Editing a nanobody against a SprT-like domain

The chemical problem at this site was how to cover a patch of beta strands where acids and lysines lay side by side with a few nonpolar groups, bordered by an acidic helix. Burying such a surface strips water from charges and backbone groups, which then need partners. The target was a SprT-like domain-containing protein from Nostocales, possibly one domain of it, and the binder was a 126-residue nanobody.

Target sequence: MNLKTLQQSCQKWQQILKLMDWDVSVKVVSSEEIDDAEGLVTWDLGKKVADIKIAKPEEYSTDAMRPHNIEHTLVHELLHLHFAPFNVKAGLKATSQEQAINAIAEALVNLKKQR

Starting nanobody: DVQLVESGGGLVQAGGSLRVSCAASGRTFSINAMGWFRQAPGKEREFVAAISLLSDRTYYADSVKGRFTISRDSAKNTVYLQMNSLKPEDTAVYYCAALLNRPGFEIDDPSYYDYWGQGTQVTVSS

This is the structural model for those sequences.
């Protein structure tokens, strides 16, 4: 997925997720830049601005292109914006939030594929 | 680690222009945004301008909008602040700061910035 297609997908998912009040930019980056994570979102809640970084697919092993792919990672990071006002940083709450976000992202992406 | 070095400060007459620069070195790919803050004697450090290194979106304090322009040169890991129509109240030490990858932040709040330069003096005479 190229950068223009990725930004377009981001805007479409913002509409689906009711996040159109956010100004979101997304780019593919080296995994080293995000500490070997698949994705990262950073945000300024007061200004409703967010940046999403997604790791390059080729920086994983031959198995690195998981079934959850770039689109799943994108939806996962976008969902964090709905939870941003709760300011959850660590502990069981943060783990539970991450698990919920991951489950919701998987469900939404799978529903889109069934269409 | 990230190191930031400011340059380009000096003395200028009111209504004049000055450009300050901030060169970043070290682990610069971890920087999400770079900003300029200033501190006049006896006052608290205040936000001036910032730029997102992912989106190139720029942010300005109301007091400098229309007069100051922040920009960057990604090939040199350098951020610039072009200051036009300078006023005596712009007199301050100008600090460059770097904001690393953080889930939540406020671009105009200095407490979210992880690395700071040594500062460069800008003096605007009437």
């Amino acid at each position: 997925m190229n950068l223009k297609t990725l930004q377009q997908s981001c805007q479409k998912w913002q509409q689906i997720l009711k996040l159109m009040d956010w100004d979101v930019s997304v780019k593919v980056v080296s995994s080293e830049e995000i500490d070997d994570a698949e994705g990262l979102v950073t945000w300024d809640l007061g200004k409703k601005v967010a940046d999403i970084k997604i790791a390059k697919p080729e920086e994983y092993s031959t198995d690195a292109m998981r079934p959850h792919n770039i689109e799943h990672t994108l939806v996962h990071e976008l969902l964090h914006l709905h939870f941003a006002p709760f300011n959850v940083k660590a502990g069981l709450k943060a783990t539970s939030q991450e698990q919920a976000i991951n489950a919701i992202a998987e469900a939404l992406v799978n529903l889109k594929k069934q269409r | 680690d990230v190191q930031l070095v400011e340059s380009g400060g000096g003395l200028v007459q009111a209504g004049g222009s000055l450009r300050v620069s901030c060169a970043a070195s070290g682990r610069t790919f971890s920087i999400n945004a770079m900003g300029w803050f200033r501190q006049a004697p006896g006052k608290e450090r205040e936000f001036v301008a910032a730029i997102s290194l992912l989106s190139d979106r720029t942010y300005y304090a109301d007091s400098v909008k229309g007069r100051f322009t922040i920009s960057r040169d990604s090939a040199k890991n350098t951020v610039y602040l072009q200051m036009n129509s300078l006023k005596p109240e712009d007199t301050a030490v100008y600090y460059c700061a770097a904001l690393l990858n953080r889930p939540g932040f406020e671009i105009d709040d200095p407490s979210y910035y992880d690395y700071w330069g040594q500062g460069t003096q800008v003096t605007v005479s009437s």

Structures and outcomes alike were computed, with binding effects predicted from modelled interfaces rather than measured. Numbering runs sequentially along each chain, not by an antibody convention.

At the start, the binder's CDR1 reached the target's E32, E33 and D35, while CDR2 lay across the strands carrying target D23, S25, K27, V49, D51 and K53. CDR3 followed target T42 to D44 and reached K47 in the adjoining loop. Each variant was made from, and compared with, the best design so far, called the baseline.

1. N101Q+F105Y was expected to be a stronger binder and became the baseline. In CDR3, Q101 still packed against target L40 and hydrogen-bonded to target K53, though it lacked the asparagine's bond to the target's E33 backbone in this model. Y105 lay over target T42, W43 and D44 and paired with the W43 backbone, just as phenylalanine had. Binder N32 gained a bond to target K53, while a few CDR1 and CDR2 contacts disappeared. A hydroxyl may have suited the ring's polar surroundings, but the contacts did not explain the gain or assign it to either edit.

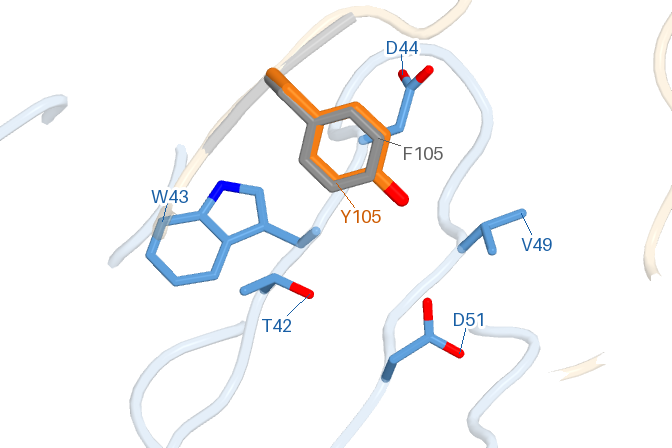
F105Y beside target T42, W43 and D44, with the old side chain gray, the new one orange and target residues blue. Only one of the repeated predictions is pictured each time, with dashes for its possible hydrogen bonds; a bond that most other predictions lack is treated as absent in the text.

2. With P103W, predicted affinity fell. The CDR3 tryptophan kept the proline's backbone hydrogen bond and packing with target W43, and also reached target H80. Since no contact was lost, the cost probably lay elsewhere: proline restricts the backbone and may have held the loop in a shape suited to the target strand.

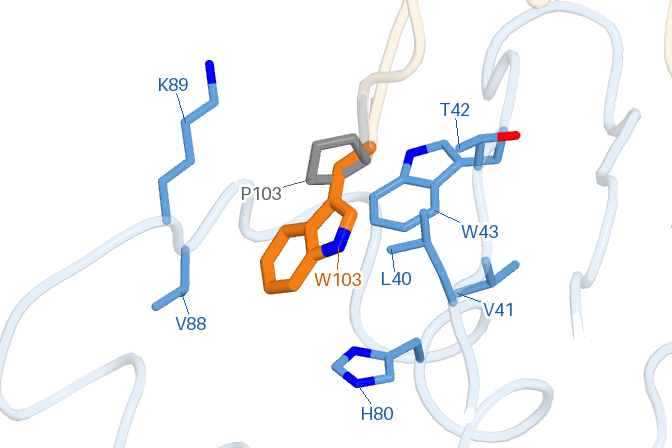
P103W with target T42, W43 and H80.

3. Y59E left predicted affinity about the same, and the baseline stood. This CDR2 position packed against target K47 with either side chain. An acid beside a lysine might have formed a salt bridge, but none appeared, suggesting that simple contact with the lysine was what this position supplied.

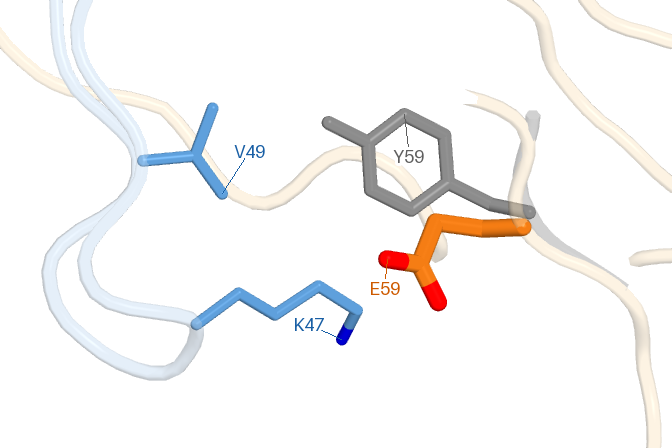
Y59E next to target K47 and V49.

4. N32R+S52T was predicted to diminish binding sharply. Binder N32 in CDR1 had hydrogen-bonded to target K53, and S52 in CDR2 had only grazed target D51. The variant could not be placed reliably on the target, so its contacts were unknown. A long cation near a lysine and an added branch beside CDR2 were both plausible liabilities, but neither was tested alone.

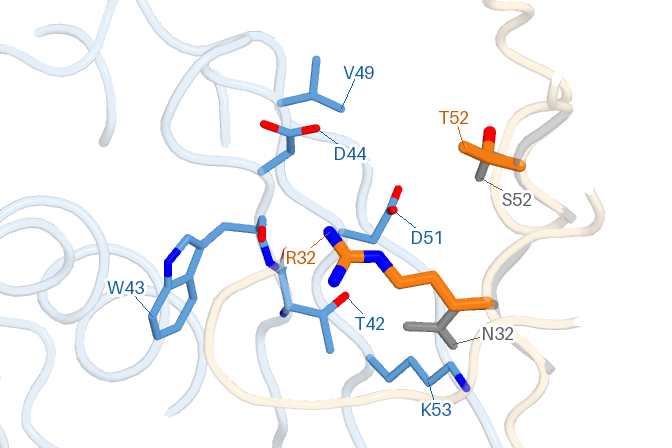
N32R+S52T laid onto the earlier design's pose, near target T42, D51 and K53.

5. S55R+I107R was expected to be a much weaker binder. S55 in CDR2 had made only glancing contact with target S25 and D51, while I107 in CDR3 had packed on target K47 and bonded through its backbone to target D44. Again the modelling gave no trustworthy arrangement. Arginine at 107 may have repelled the lysine, or arginine at 55 may have crowded the strands.

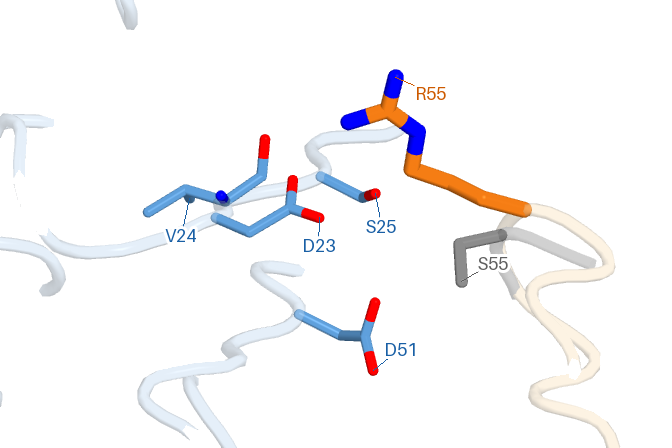
S55R superimposed on the earlier design's pose, with target D23, S25 and D51.

6. L54I+Y59F was predicted to boost binding, and both CDR2 edits were carried forward. I54 kept the leucine's packing on target D51 and K53 and added target K27, while F59 rested on target K47 as tyrosine had. The branched isoleucine may have fitted better among the aliphatic stems of these charged residues, although the edits were not separated. The predicted gain came despite binder R102 approaching the like charge of target K89.

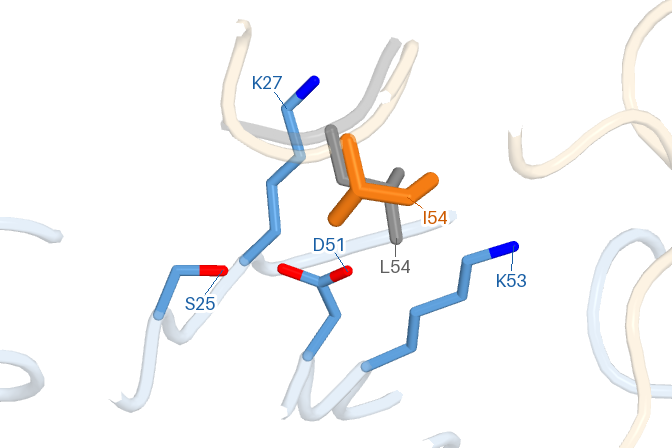
L54I among target S25, K27, D51 and K53.

7. For R57H+F59Y, predicted affinity fell steeply. R57 in CDR2 had formed salt bridges with target D23 and D51, bonded to the D23 backbone and packed on D23 and target V49. Histidine, shorter and mostly neutral, retained only a hydrogen bond to D23. Y59 still packed on target K47, so losing the arginine was the likelier cause.

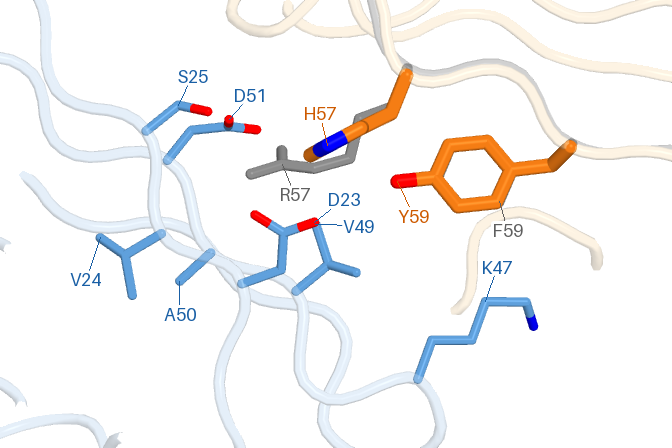
R57H+F59Y with target D23, K47, V49 and D51.

8. R57I was expected to be a weaker binder. Isoleucine packed on target D23 but gave up the salt bridges, the bond to the D23 backbone and the contact with target V49. New hydrogen bonds from CDR1 to target D51 and K53 did not make up the difference. This single edit supported the inference that the paired aspartates favored a long, positive side chain.

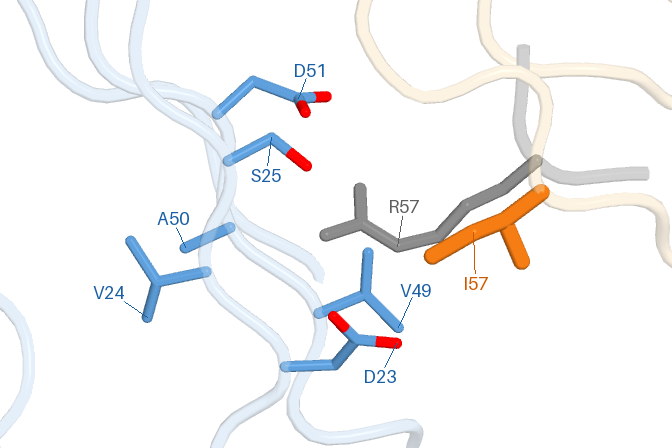
R57I facing target D23, V49 and D51.

9. I107F was predicted to diminish binding greatly. The CDR3 backbone still bonded to target D44, but the ring packed on that aspartate and abandoned target K47. Even relief of the close approach between binder R102 and target K89 did not compensate. Isoleucine's shape, beyond mere hydrophobicity, seemed to suit the lysine's hydrocarbon stem.

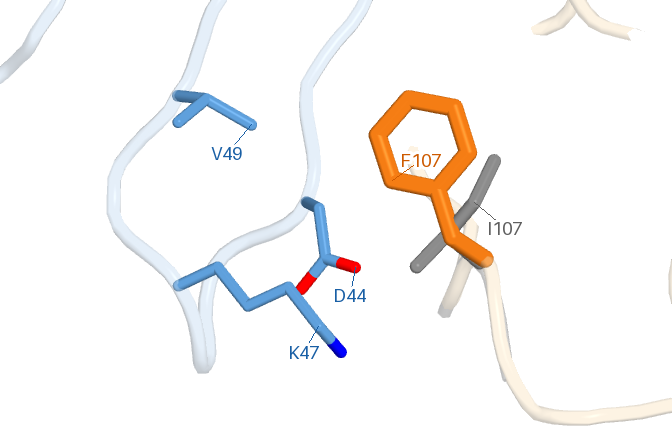
I107F near target D44, K47 and V49.

10. With L53G, predicted affinity rose, making this the new baseline. The CDR2 leucine had scarcely reached target K27, and glycine only brushed target D51. The larger changes were nearby: binder I54 traded packing on target K53 for target S25, binder F29 gained a backbone bond to target K53, and binder N32 went from bonding with target T42 to packing on it. Binder R102 also cleared target K89. Removing the side chain probably gave the loops room or freedom to settle differently.

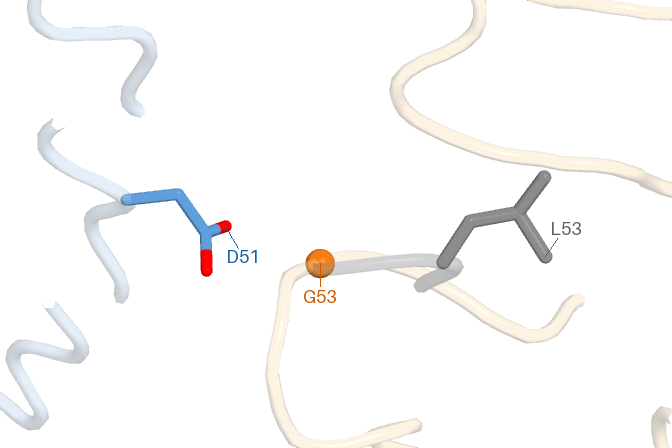
L53G near target D51, with the old binder laid onto the new pose.

11. N32A+P103R was expected to be a weaker binder. Alanine lost the asparagine's packing on target T42. R103 kept the contacts with target W43, reached target H80 and formed a salt bridge with target E77, but neighboring binder R102 lost its backbone bond to T42. As with tryptophan, extra contacts in place of proline brought no predicted gain, though here the alanine could have been responsible.

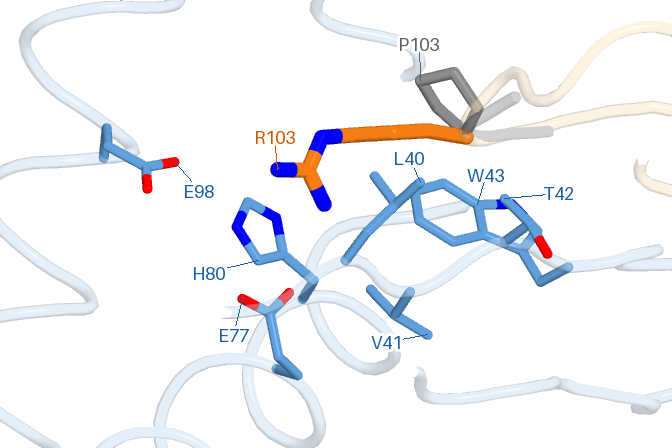
P103R with target T42, W43, E77 and H80.

12. Predicted affinity fell markedly with N32H+G53D. Binder H32 still packed on target T42, whereas D53 found no stable partner. Binder I54 shifted from target S25 and V26 toward A50, and binder F29 lost its backbone bond to target K53. The aspartate may have undone the arrangement that glycine allowed, besides putting an acid near target D51, but the histidine's share was unknown.

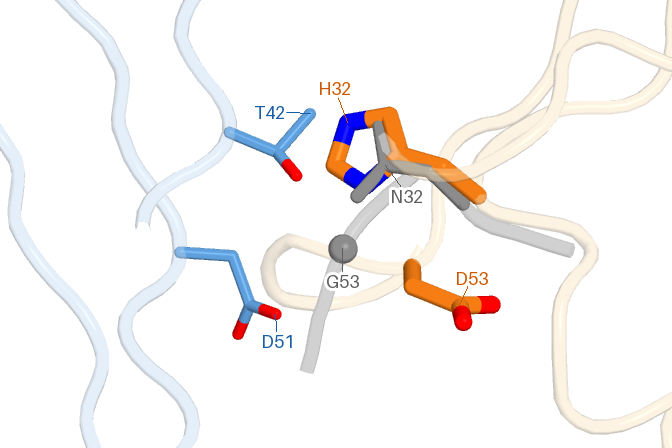
N32H+G53D beside target T42 and D51.

13. G53V+Y105E was predicted to diminish binding severely. Valine made no lasting target contact, and again binder I54 left target S25 and V26 while binder F29 lost its backbone bond. E105 kept the backbone pairing with target W43 but none of the ring's packing on target T42, W43 and D44. Disturbing CDR2 and replacing a broad ring with an acid beside D44 could each have contributed.

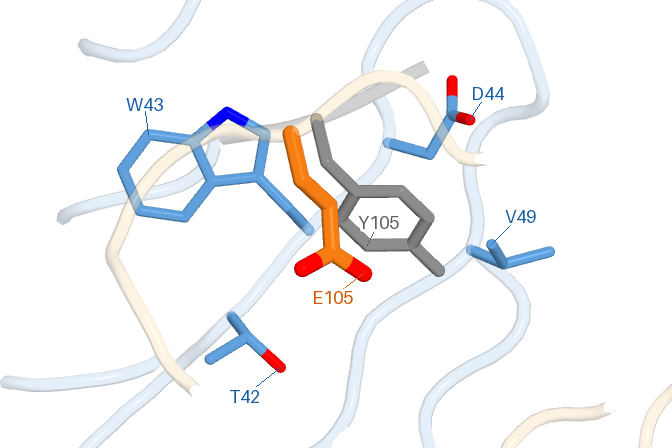
Y105E against target T42, W43 and D44.

14. G53L+Y105F, which restored two starting residues, was expected to be a far weaker binder. F105 made the same contacts as tyrosine, and leucine again just grazed target K27. Binder R27 lost its salt bridge to target D35, and binder F29 its backbone bond to target K53, although binder N32 and S52 gained hydrogen bonds. The result fitted the earlier preference for glycine, leaving the value of the tyrosine hydroxyl unresolved.

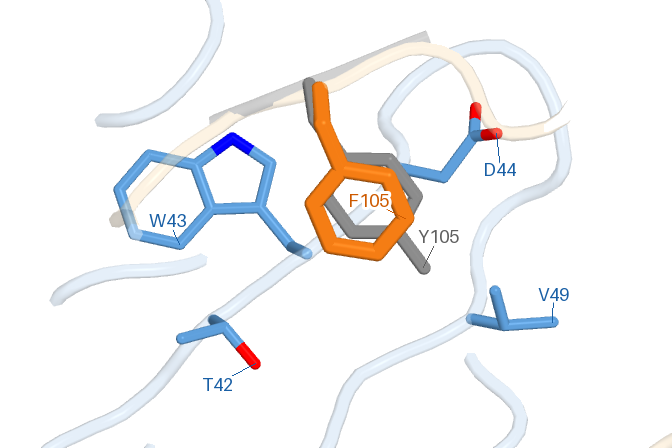
Y105F alongside target T42, W43 and D44.

15. With G104F+I107A in CDR3, predicted affinity fell a long way. F104 packed on target W43, which glycine had hardly reached. A107 kept the backbone bond to target D44 but lost target K47, and the backbone bonds from binder F29 and R102 also vanished. Losing the lysine contact echoed I107F, though replacing glycine may also have strained the loop.

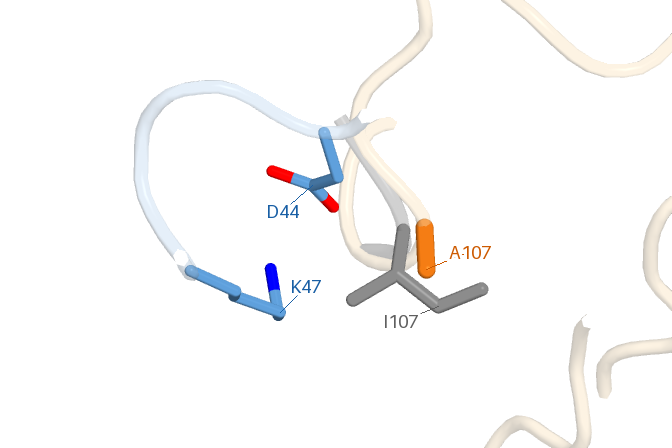
I107A with target D44 and K47.

The best design was variant 10, carrying L53G+L54I+Y59F+N101Q+F105Y. It was predicted to bind far more strongly than the start, and its interface was modelled with confidence.

Final nanobody: DVQLVESGGGLVQAGGSLRVSCAASGRTFSINAMGWFRQAPGKEREFVAAISGISDRTFYADSVKGRFTISRDSAKNTVYLQMNSLKPEDTAVYYCAALLQRPGYEIDDPSYYDYWGQGTQVTVSS

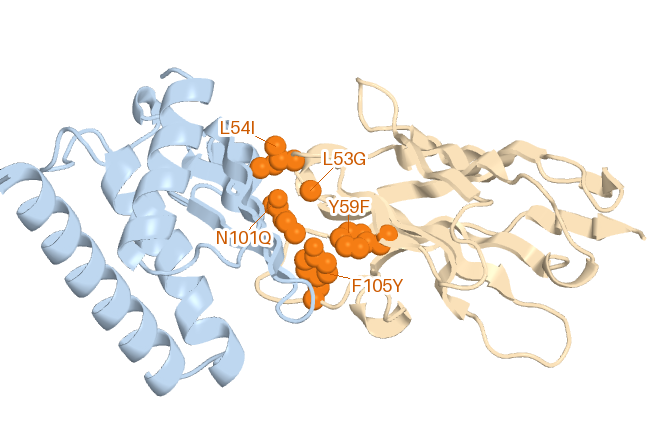
The final complex, with the target pale blue, the binder pale orange and side chains that differ from the start as orange spheres.

The predictions favored a binder that paired backbone with the target's T42 to D44 strand, using proline at 103 and an aromatic ring at 105. They favored arginine at 57 for target D23 and D51, isoleucine at 107 for target K47, and glycine at 53 beside a branched aliphatic residue at 54 lying across the strands. Position 59 was more tolerant. Binder Q101 contacted target E33, L40 and K53, and binder R27 paired with target D35, though neither was tested alone. The changes to avoid were removing the charge at 57, putting a ring at 107 or bulk at 103, and restoring a side chain at 53. Replacing N32 or adding arginines also fared poorly, but only in paired edits. Throughout, extra contacts alone were no guarantee of higher predicted affinity.